The target is a bacterial protein containing a DUF4440 domain. Its sequence: MDSPEAVLADEVRRLIEVVEQKRYSAMLASDVAALEDLLDDNLVYTHSFGERDDKAGYLEKVANRFFVYHEIHHSSERIIVRERCAIVAGTMRAKATVGTAIREINNSCMAVWGKSGNQWRLLAYQPTPLAG

The site is a mostly helical surface with adjoining loops, and the binder is a 119-residue nanobody (VHH). Starting design: QVQLQESGGGLVQAGGSLRLSCAASGTILSDYTMGWYRQAPGKQREWVAGILRRGTIVYADFVKGRFTISRDNAKNTVFLQMNSLKPEDTAVYYCNRWVPKEQLKELPWGKGTQVTVSS

Co-folded model of the target and the binder:
């Protein structure tokens, strides 16, 4: 028999899976407006190549098509839920144009989502390239 | 019925400045992600600057440091301050919602405002 806390955590895990899918779909579409709604104002975004962006820097790179994703495959292998925080440990594989170069991306990744009001927004993203 | 009216264009010498305005009726601009676009003869319409619904401001690389987008919610107006203008900035300038590129054709475009920069 499940406690109320376990039921609420399961609901949050399902909601985090939805916002993870929305984020990757918005990345594929270069949908800057959708991404703004999904990203926290204090975002720390680390890219596969090690550079970090804040929210405005990330969105500007998307807007200028510095990152153009051609396909993305992602999984959420574990979602840890705390009151107003959710941590996703997963994998992300993609084909993208970054600047002028085509890149094959294969990362394990950690994403941190925070709840602000009634909205879950990405606070942090940290990938680790898997060895090739 | 939503109407967007661009104004403030004109003829200026290279290095000059212009301020464009986009006034709206029939909608509240602060509810939307808004952008400025431009189209030179024989070219596709291209994005110039955006002011996002939650306030983030972004610029195309080719105008960064020269143009400033802003919004006055009380006047329901979006502005584009253009400094250090170059002949390459010559185009008709439009405002609209900022949407993914494949959705641009579905938007109700206004007449725009002509900017001509002479050398």
């Amino acid at each position: 028999m499940d406690s109320p806390e376990a039921v609420l955590a399961d609901e949050v895990r399902r909601l985090i899976e939805v916002v993870e899918q929305k984020r990757y779909s918005a990345m594929l579409a270069s949908d800057v407006a959708a991404l703004e709604d999904l990203l926290d104002d204090n975002l720390v975004y680390t890219h596969s190549f090690g550079e970090r962006d804040d929210k405005a820097g990330y969105l500007e790179k998307v807007a200028n098509r510095f990152f153009v994703y051609h396909e993305i495959h992602h999984s959420s292998e574990r979602i840890i839920v705390r009151e107003r925080c959710a941590i996703v440990a997963g994998t992300m594989r993609a084909k993208a144009t970054v600047g002028t170069a085509i890149r094959e991306i294969n990362n394990s990744c950690m994403a941190v989502w925070g709840k602000s009001g009634n909205q879950w927004r990405l606070l942090a993203y940290q990938p680790t390239p898997l060895a090739g | 019925q939503v109407q967007l009216q661009e104004s403030g264009g004109g003829l200026v010498q290279a290095g000059g400045s212009l301020r464009l305005s986009c006034a709206a009726s029939g909608t509240i601009l602060s509810d939307y992600t808004m952008g400025w676009y431009r189209q030179a003869p024989g070219k596709q319409r291209e994005w110039v600057a955006g002011i996002l619904r939650r306030g983030t401001i972004v610029y195309a690389d080719f105008v960064k440091g020269r143009f400033t987008i802003s919004r006055d919610n009380a006047k329901n107006t979006v502005f584009l301050q253009m400094n250090s203008l170059k002949p390459e900035d010559t185009a008709v300038y439009y405002c609209n919602r900022w949407v993914p590129k494949e959705q641009l054709k579905e938007l109700p475009w206004g007449k725009g405002t002509q900017v001509t920069v002479s050398s």

Every structure and every effect on binding described here comes from computation, not measurement. Numbering runs sequentially along each chain and follows no antibody scheme.

The site mixes acidic residues (D31, E36, D37, D41, E60) with nonpolar ones (V32, A33, A56, L59, A63) and the basic K55, R65 and R121. In the starting design, binder CDR2 residues L52 to T56 gather around target E36, while binder V58, Y59, D61 and K64 lie along target L59, E60 and N64. From CDR3, W98 rests against target V32 and A63.

Trial 1 makes the substitution R54K in CDR2, and predicted affinity is far lower than for the starting design. Binder R54 forms a salt bridge with target D41, hydrogen bonds to the backbone of target E36 and L39, and lies against target E36 and R121. Lysine keeps the charge, but of these partners it holds only E36, and it still sits near the positive R121. Binder G55 and T56 also lose their backbone hydrogen bonds to target E36, which suggests that the whole turn is disturbed.

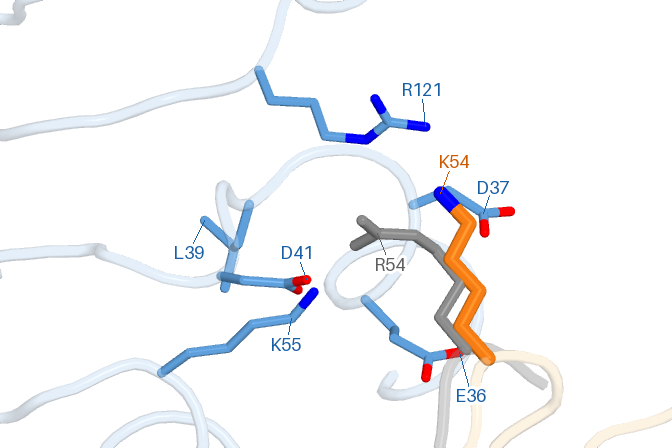
R54K beside target E36, L39, D41 and R121, with the old side chain in gray, the new one in orange and target residues in blue. Here and below, any dashes link polar atoms that lie close in one sampled model; a bond that most other predictions lack is treated as absent in the text.

Trial 2 combines L52F and G55R in CDR2, giving a much poorer predicted binder. In the starting design, L52 contacts target V32 and E36, and the G55 backbone hydrogen bonds to E36. The variant has no reliable modelled placement, so its contacts cannot be read. Both substitutions add bulk near target E36, and crowding is a plausible cause.

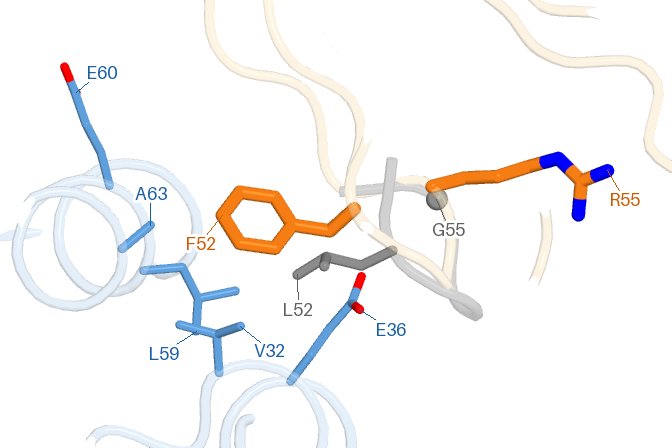
L52F and G55R with target V32, E36, L59, E60 and A63.

Trial 3 takes L52F alone, and the modelled interaction again gets far weaker. The leucine contacts with target V32 and E36 give way to an uncertain pose. Phenylalanine is therefore enough to cause a large loss, perhaps because its rigid ring does not fit where leucine does. The separate effect of G55R remains unknown.

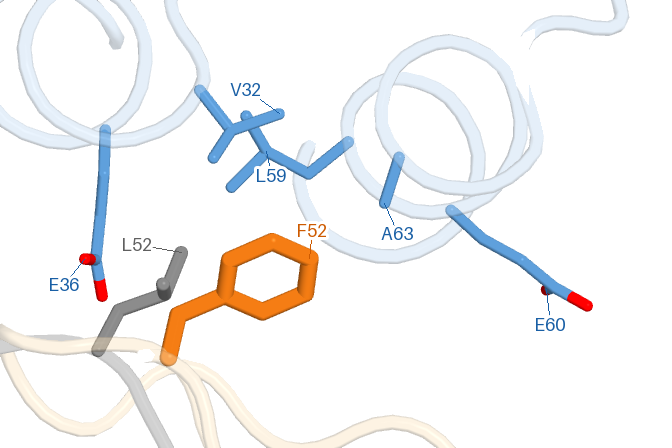
L52F with target V32, E36, L59, E60 and A63.

Trial 4 pairs L52V with Y59F, both in CDR2, and the predicted effect is strongly negative. No dependable pose emerges here either. Valine may be too short to reach target V32 and E36 as leucine does. Binder Y59 hydrogen bonds to target E60 and N64 through its backbone, which phenylalanine could also do in principle, but a cost from removing the hydroxyl cannot be excluded. The starting design remains the current lead.

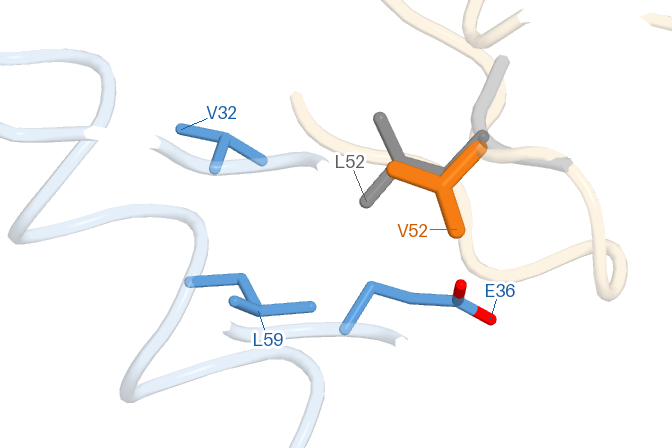
L52V with target V32, E36 and L59.

Trial 5 introduces V58I in CDR2, and predicted affinity is higher. Both side chains sit against target L59 and E60, and the extra carbon of isoleucine probably fills the space beside the leucine and the aliphatic part of the glutamate more fully. In CDR3, binder E102 gains a salt bridge with target R65 while P100 loses contact with target D31, so the effect may not be purely local. V58I is carried forward in the current lead.

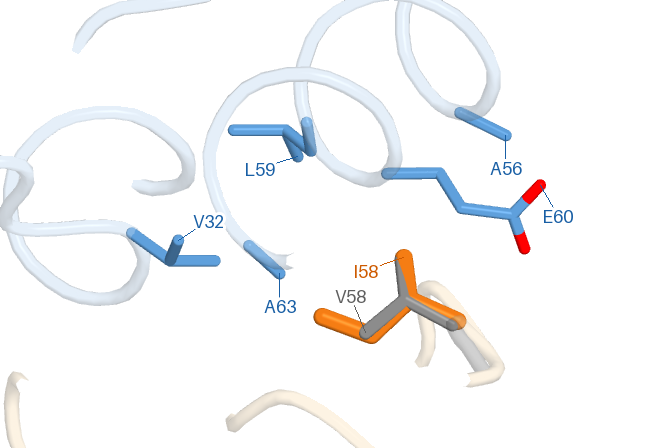
V58I among target V32, A56, L59, E60 and A63.

Trial 6 changes CDR3 with W98V and K101P, and the result is a better predicted binder. The tryptophan contacts with target V32 and A63 give way to a valine that only grazes V32 and A33. Binder K101 has no stable partner, whereas proline brushes target A29, S30 and R65. Binder P100 regains target D31, although L52 loses target V32 and the E102 salt bridge with target R65 disappears.

These contacts do not readily explain the gain. Proline may stiffen the loop, and a smaller residue at position 98 may let it settle differently, but neither substitution can be credited alone. Both join V58I in the current lead.

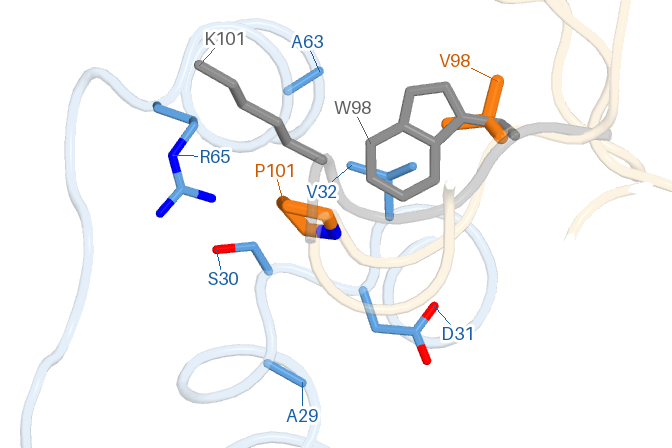
W98V and K101P with target A29, S30, D31, V32, A63 and R65.

Trial 7 makes L104I in CDR3, and the modelled interaction gets weaker. Neither residue has a lasting contact with the target, so the interface offers no explanation. Branching closer to the backbone might change the preferred shape of the loop. L104 stays.

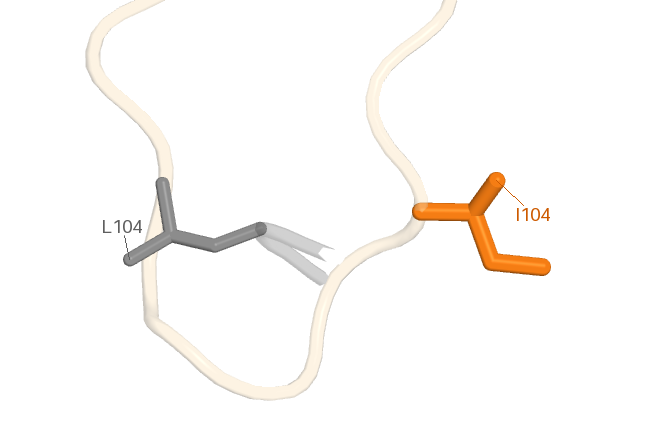
L104I, with the old binder laid onto the new pose and no target residue near enough to draw.

Trial 8 combines I57L in CDR2 with V98D in CDR3, and predicted affinity is much lower. Binder position 57 only skims target A56 and E60 with either side chain. Aspartate at position 98 keeps a faint contact with target V32 but not A33, and binder D61 no longer packs against target N64. A carboxylate beside a nonpolar patch on an acidic surface is likely to be costly, though its effect cannot be separated from that of I57L. Neither is kept.

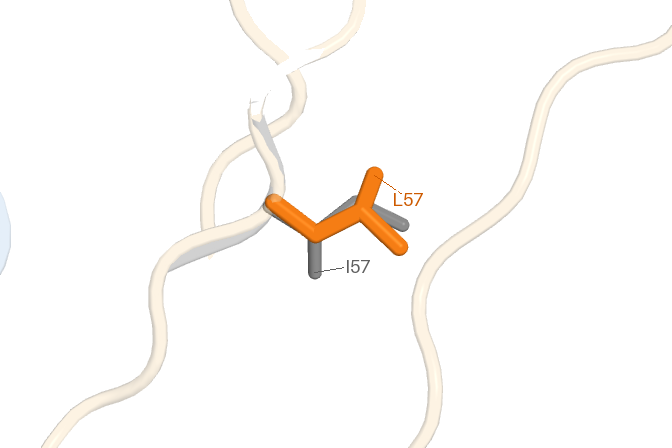
I57L, with no target residue within drawing range.

Trial 9 applies R54K to the current lead, and the predicted effect is negative. Lysine again gives up the salt bridge with target D41 and the hydrogen bonds to the backbone of target E36 and L39, while staying close to the positive target residues K55 and R121. Binder P100 picks up target A29, and binder T33 loses target A33. As in trial 1, the binder G55 and T56 backbones release target E36, so the same disturbance appears in both backgrounds.

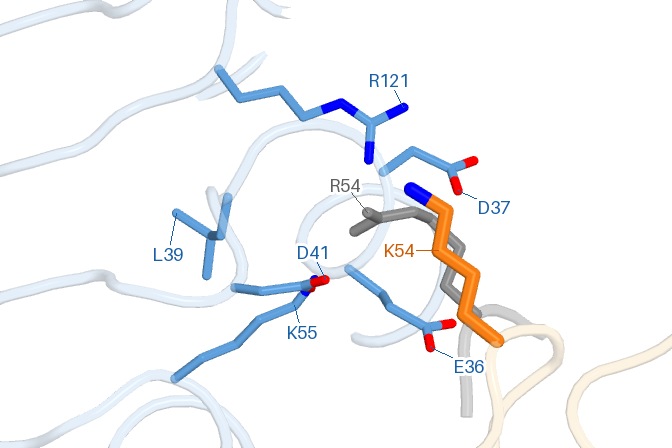
R54K with target E36, D37, L39, D41, K55 and R121.

Trial 10 makes R54W, yielding a far poorer predicted binder. The complex is too uncertain for new contacts to be assigned. A bulky indole probably neither fits this polar part of the target nor replaces the hydrogen bonds of arginine to the E36 and L39 backbone. The current lead keeps R54.

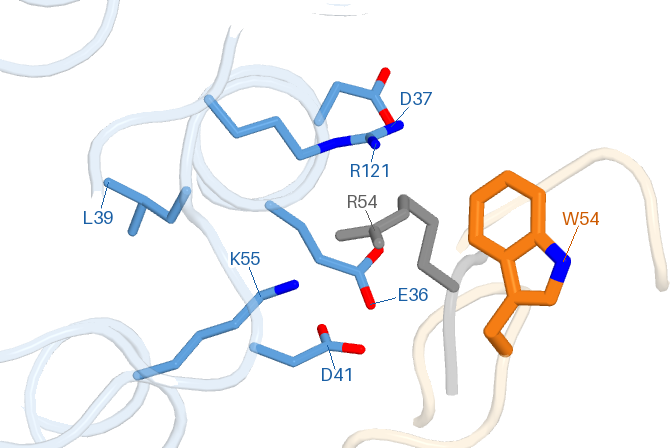
R54W laid onto the earlier design's pose, with target E36, L39, D41, K55 and R121.

Trial 11 places T33S in CDR1, and the modelled interaction gets stronger. Threonine presses against target A33, whereas serine makes only light contact with target A33 and E36. Meanwhile, binder P100 gains contact with target A29. Removing the methyl group may let the neighbouring CDR3 seat more closely, which would explain why less local contact helps. T33S becomes part of the current lead.

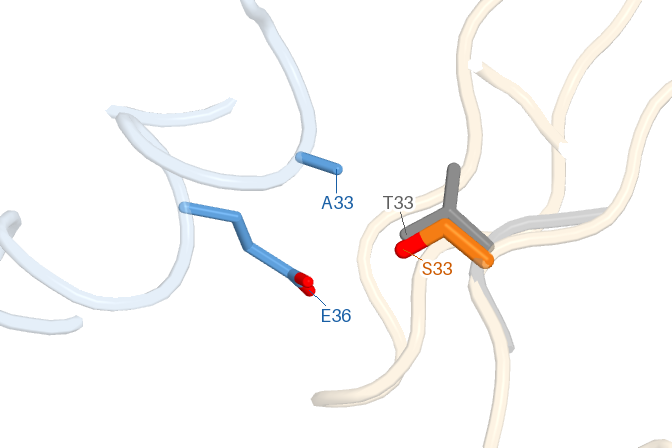
T33S beside target A33 and E36.

Trial 12 changes the same position with S33E, and predicted affinity is lower. Glutamate restores firmer contact with target A33, but binder framework residue K64 loses both its packing and its salt bridge with target E60. A longer, negative side chain near target E36 may shift the binder, consistent with this position preferring something small. S33 stays.

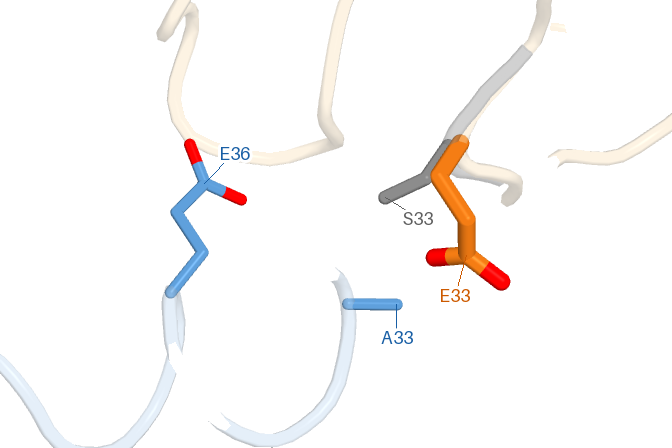
S33E beside target A33 and E36.

Trial 13 makes E106L in CDR3, and the predicted effect is about neutral. Neither glutamate nor leucine engages the target steadily, which may be why such a large change in chemistry matters so little. The substitution is not carried forward.

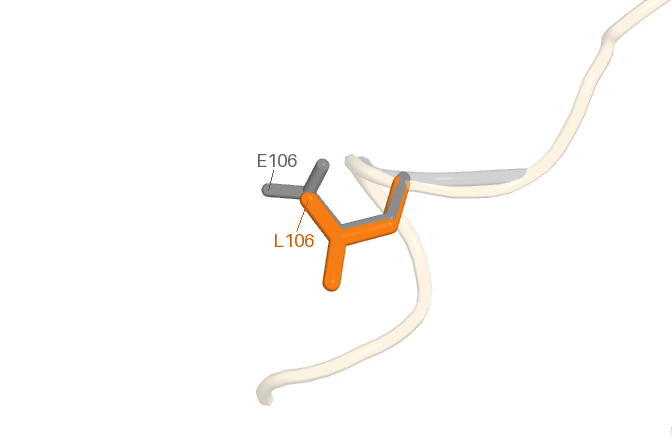
E106L, with no target residue close enough to show.

Trial 14 introduces R53S in CDR2, leaving predicted affinity about the same. The salt bridge with target D37 disappears, and binder R54 loses its hydrogen bond to the backbone of target E36. The backbone of binder position 53 still bonds to E36. The salt bridge seems to add little, as is common for charge pairs that compete with water. The current lead retains R53.

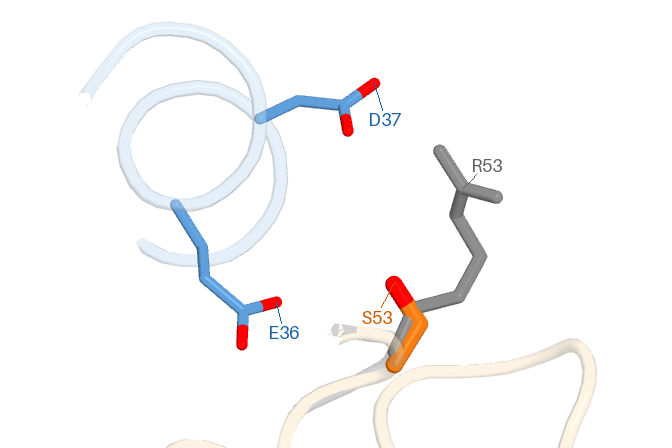
R53S next to target E36 and D37.

Trial 15 makes R54Q, and the modelled interaction is essentially unchanged in strength. Glutamine loses the salt bridge with target D41 and the bonds to the target backbone, but it keeps its own backbone bond and packing with target E36 and adds a hydrogen bond to target D37. It also removes the positive charge near target K55 and R121. Elsewhere, binder L52 regains target V32, and binder K64 loses its packing against target E60.

The D41 salt bridge thus appears replaceable. Unlike lysine, glutamine preserves the backbone bonds from binder G55 and T56 to target E36, suggesting that an intact turn matters more than charge. The current lead stays as it is.

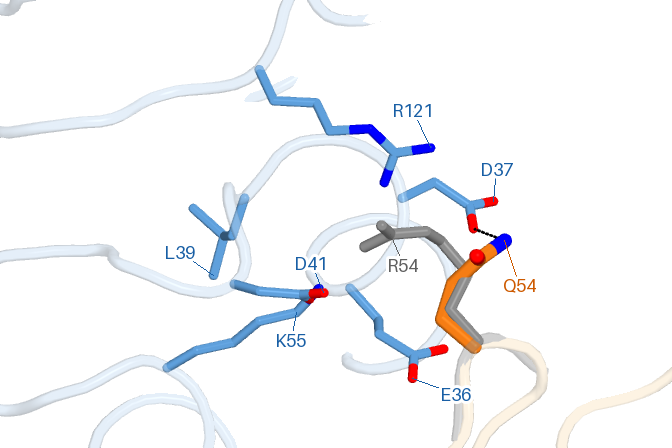
R54Q with target E36, D37, L39, D41, K55 and R121.

The best design overall comes from trial 11. It carries T33S, V58I, W98V and K101P, and is a far better predicted binder than the start. Its sequence: QVQLQESGGGLVQAGGSLRLSCAASGTILSDYSMGWYRQAPGKQREWVAGILRRGTIIYADFVKGRFTISRDNAKNTVFLQMNSLKPEDTAVYYCNRVVPPEQLKELPWGKGTQVTVSS

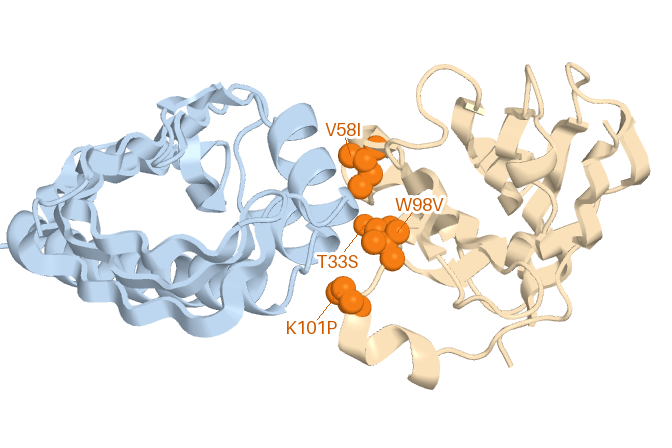
The whole final complex, with the target in pale blue, the binder in pale orange and the side chains changed by T33S, V58I, W98V and K101P as orange spheres.

Against this target, the predictions favor a CDR2 turn in which the backbone of binder residues 53 to 56, helped by the T56 hydroxyl, hydrogen bonds to target E36. They favor leucine at binder position 52, and arginine or glutamine at 54, both able to donate hydrogen bonds without disturbing the turn. Position 53 tolerates serine in place of arginine. Further along, isoleucine at binder position 58 suits target L59 and E60. Binder W47, Y59, D61 and K64 complete the contact with target E60, A63 and N64, though none is tested on its own.

Outside CDR2, the predictions favor a small serine at binder position 33 and the combination of V98 and P101, with P100 and P101 lying against target A29, S30, D31 and R65. They disfavor phenylalanine at 52, lysine or tryptophan at 54, glutamate at 33 and isoleucine at 104, as well as the pairs L52V with Y59F and I57L with V98D. Above all, they argue against substitutions, however conservative, that loosen the binder's backbone hold on target E36.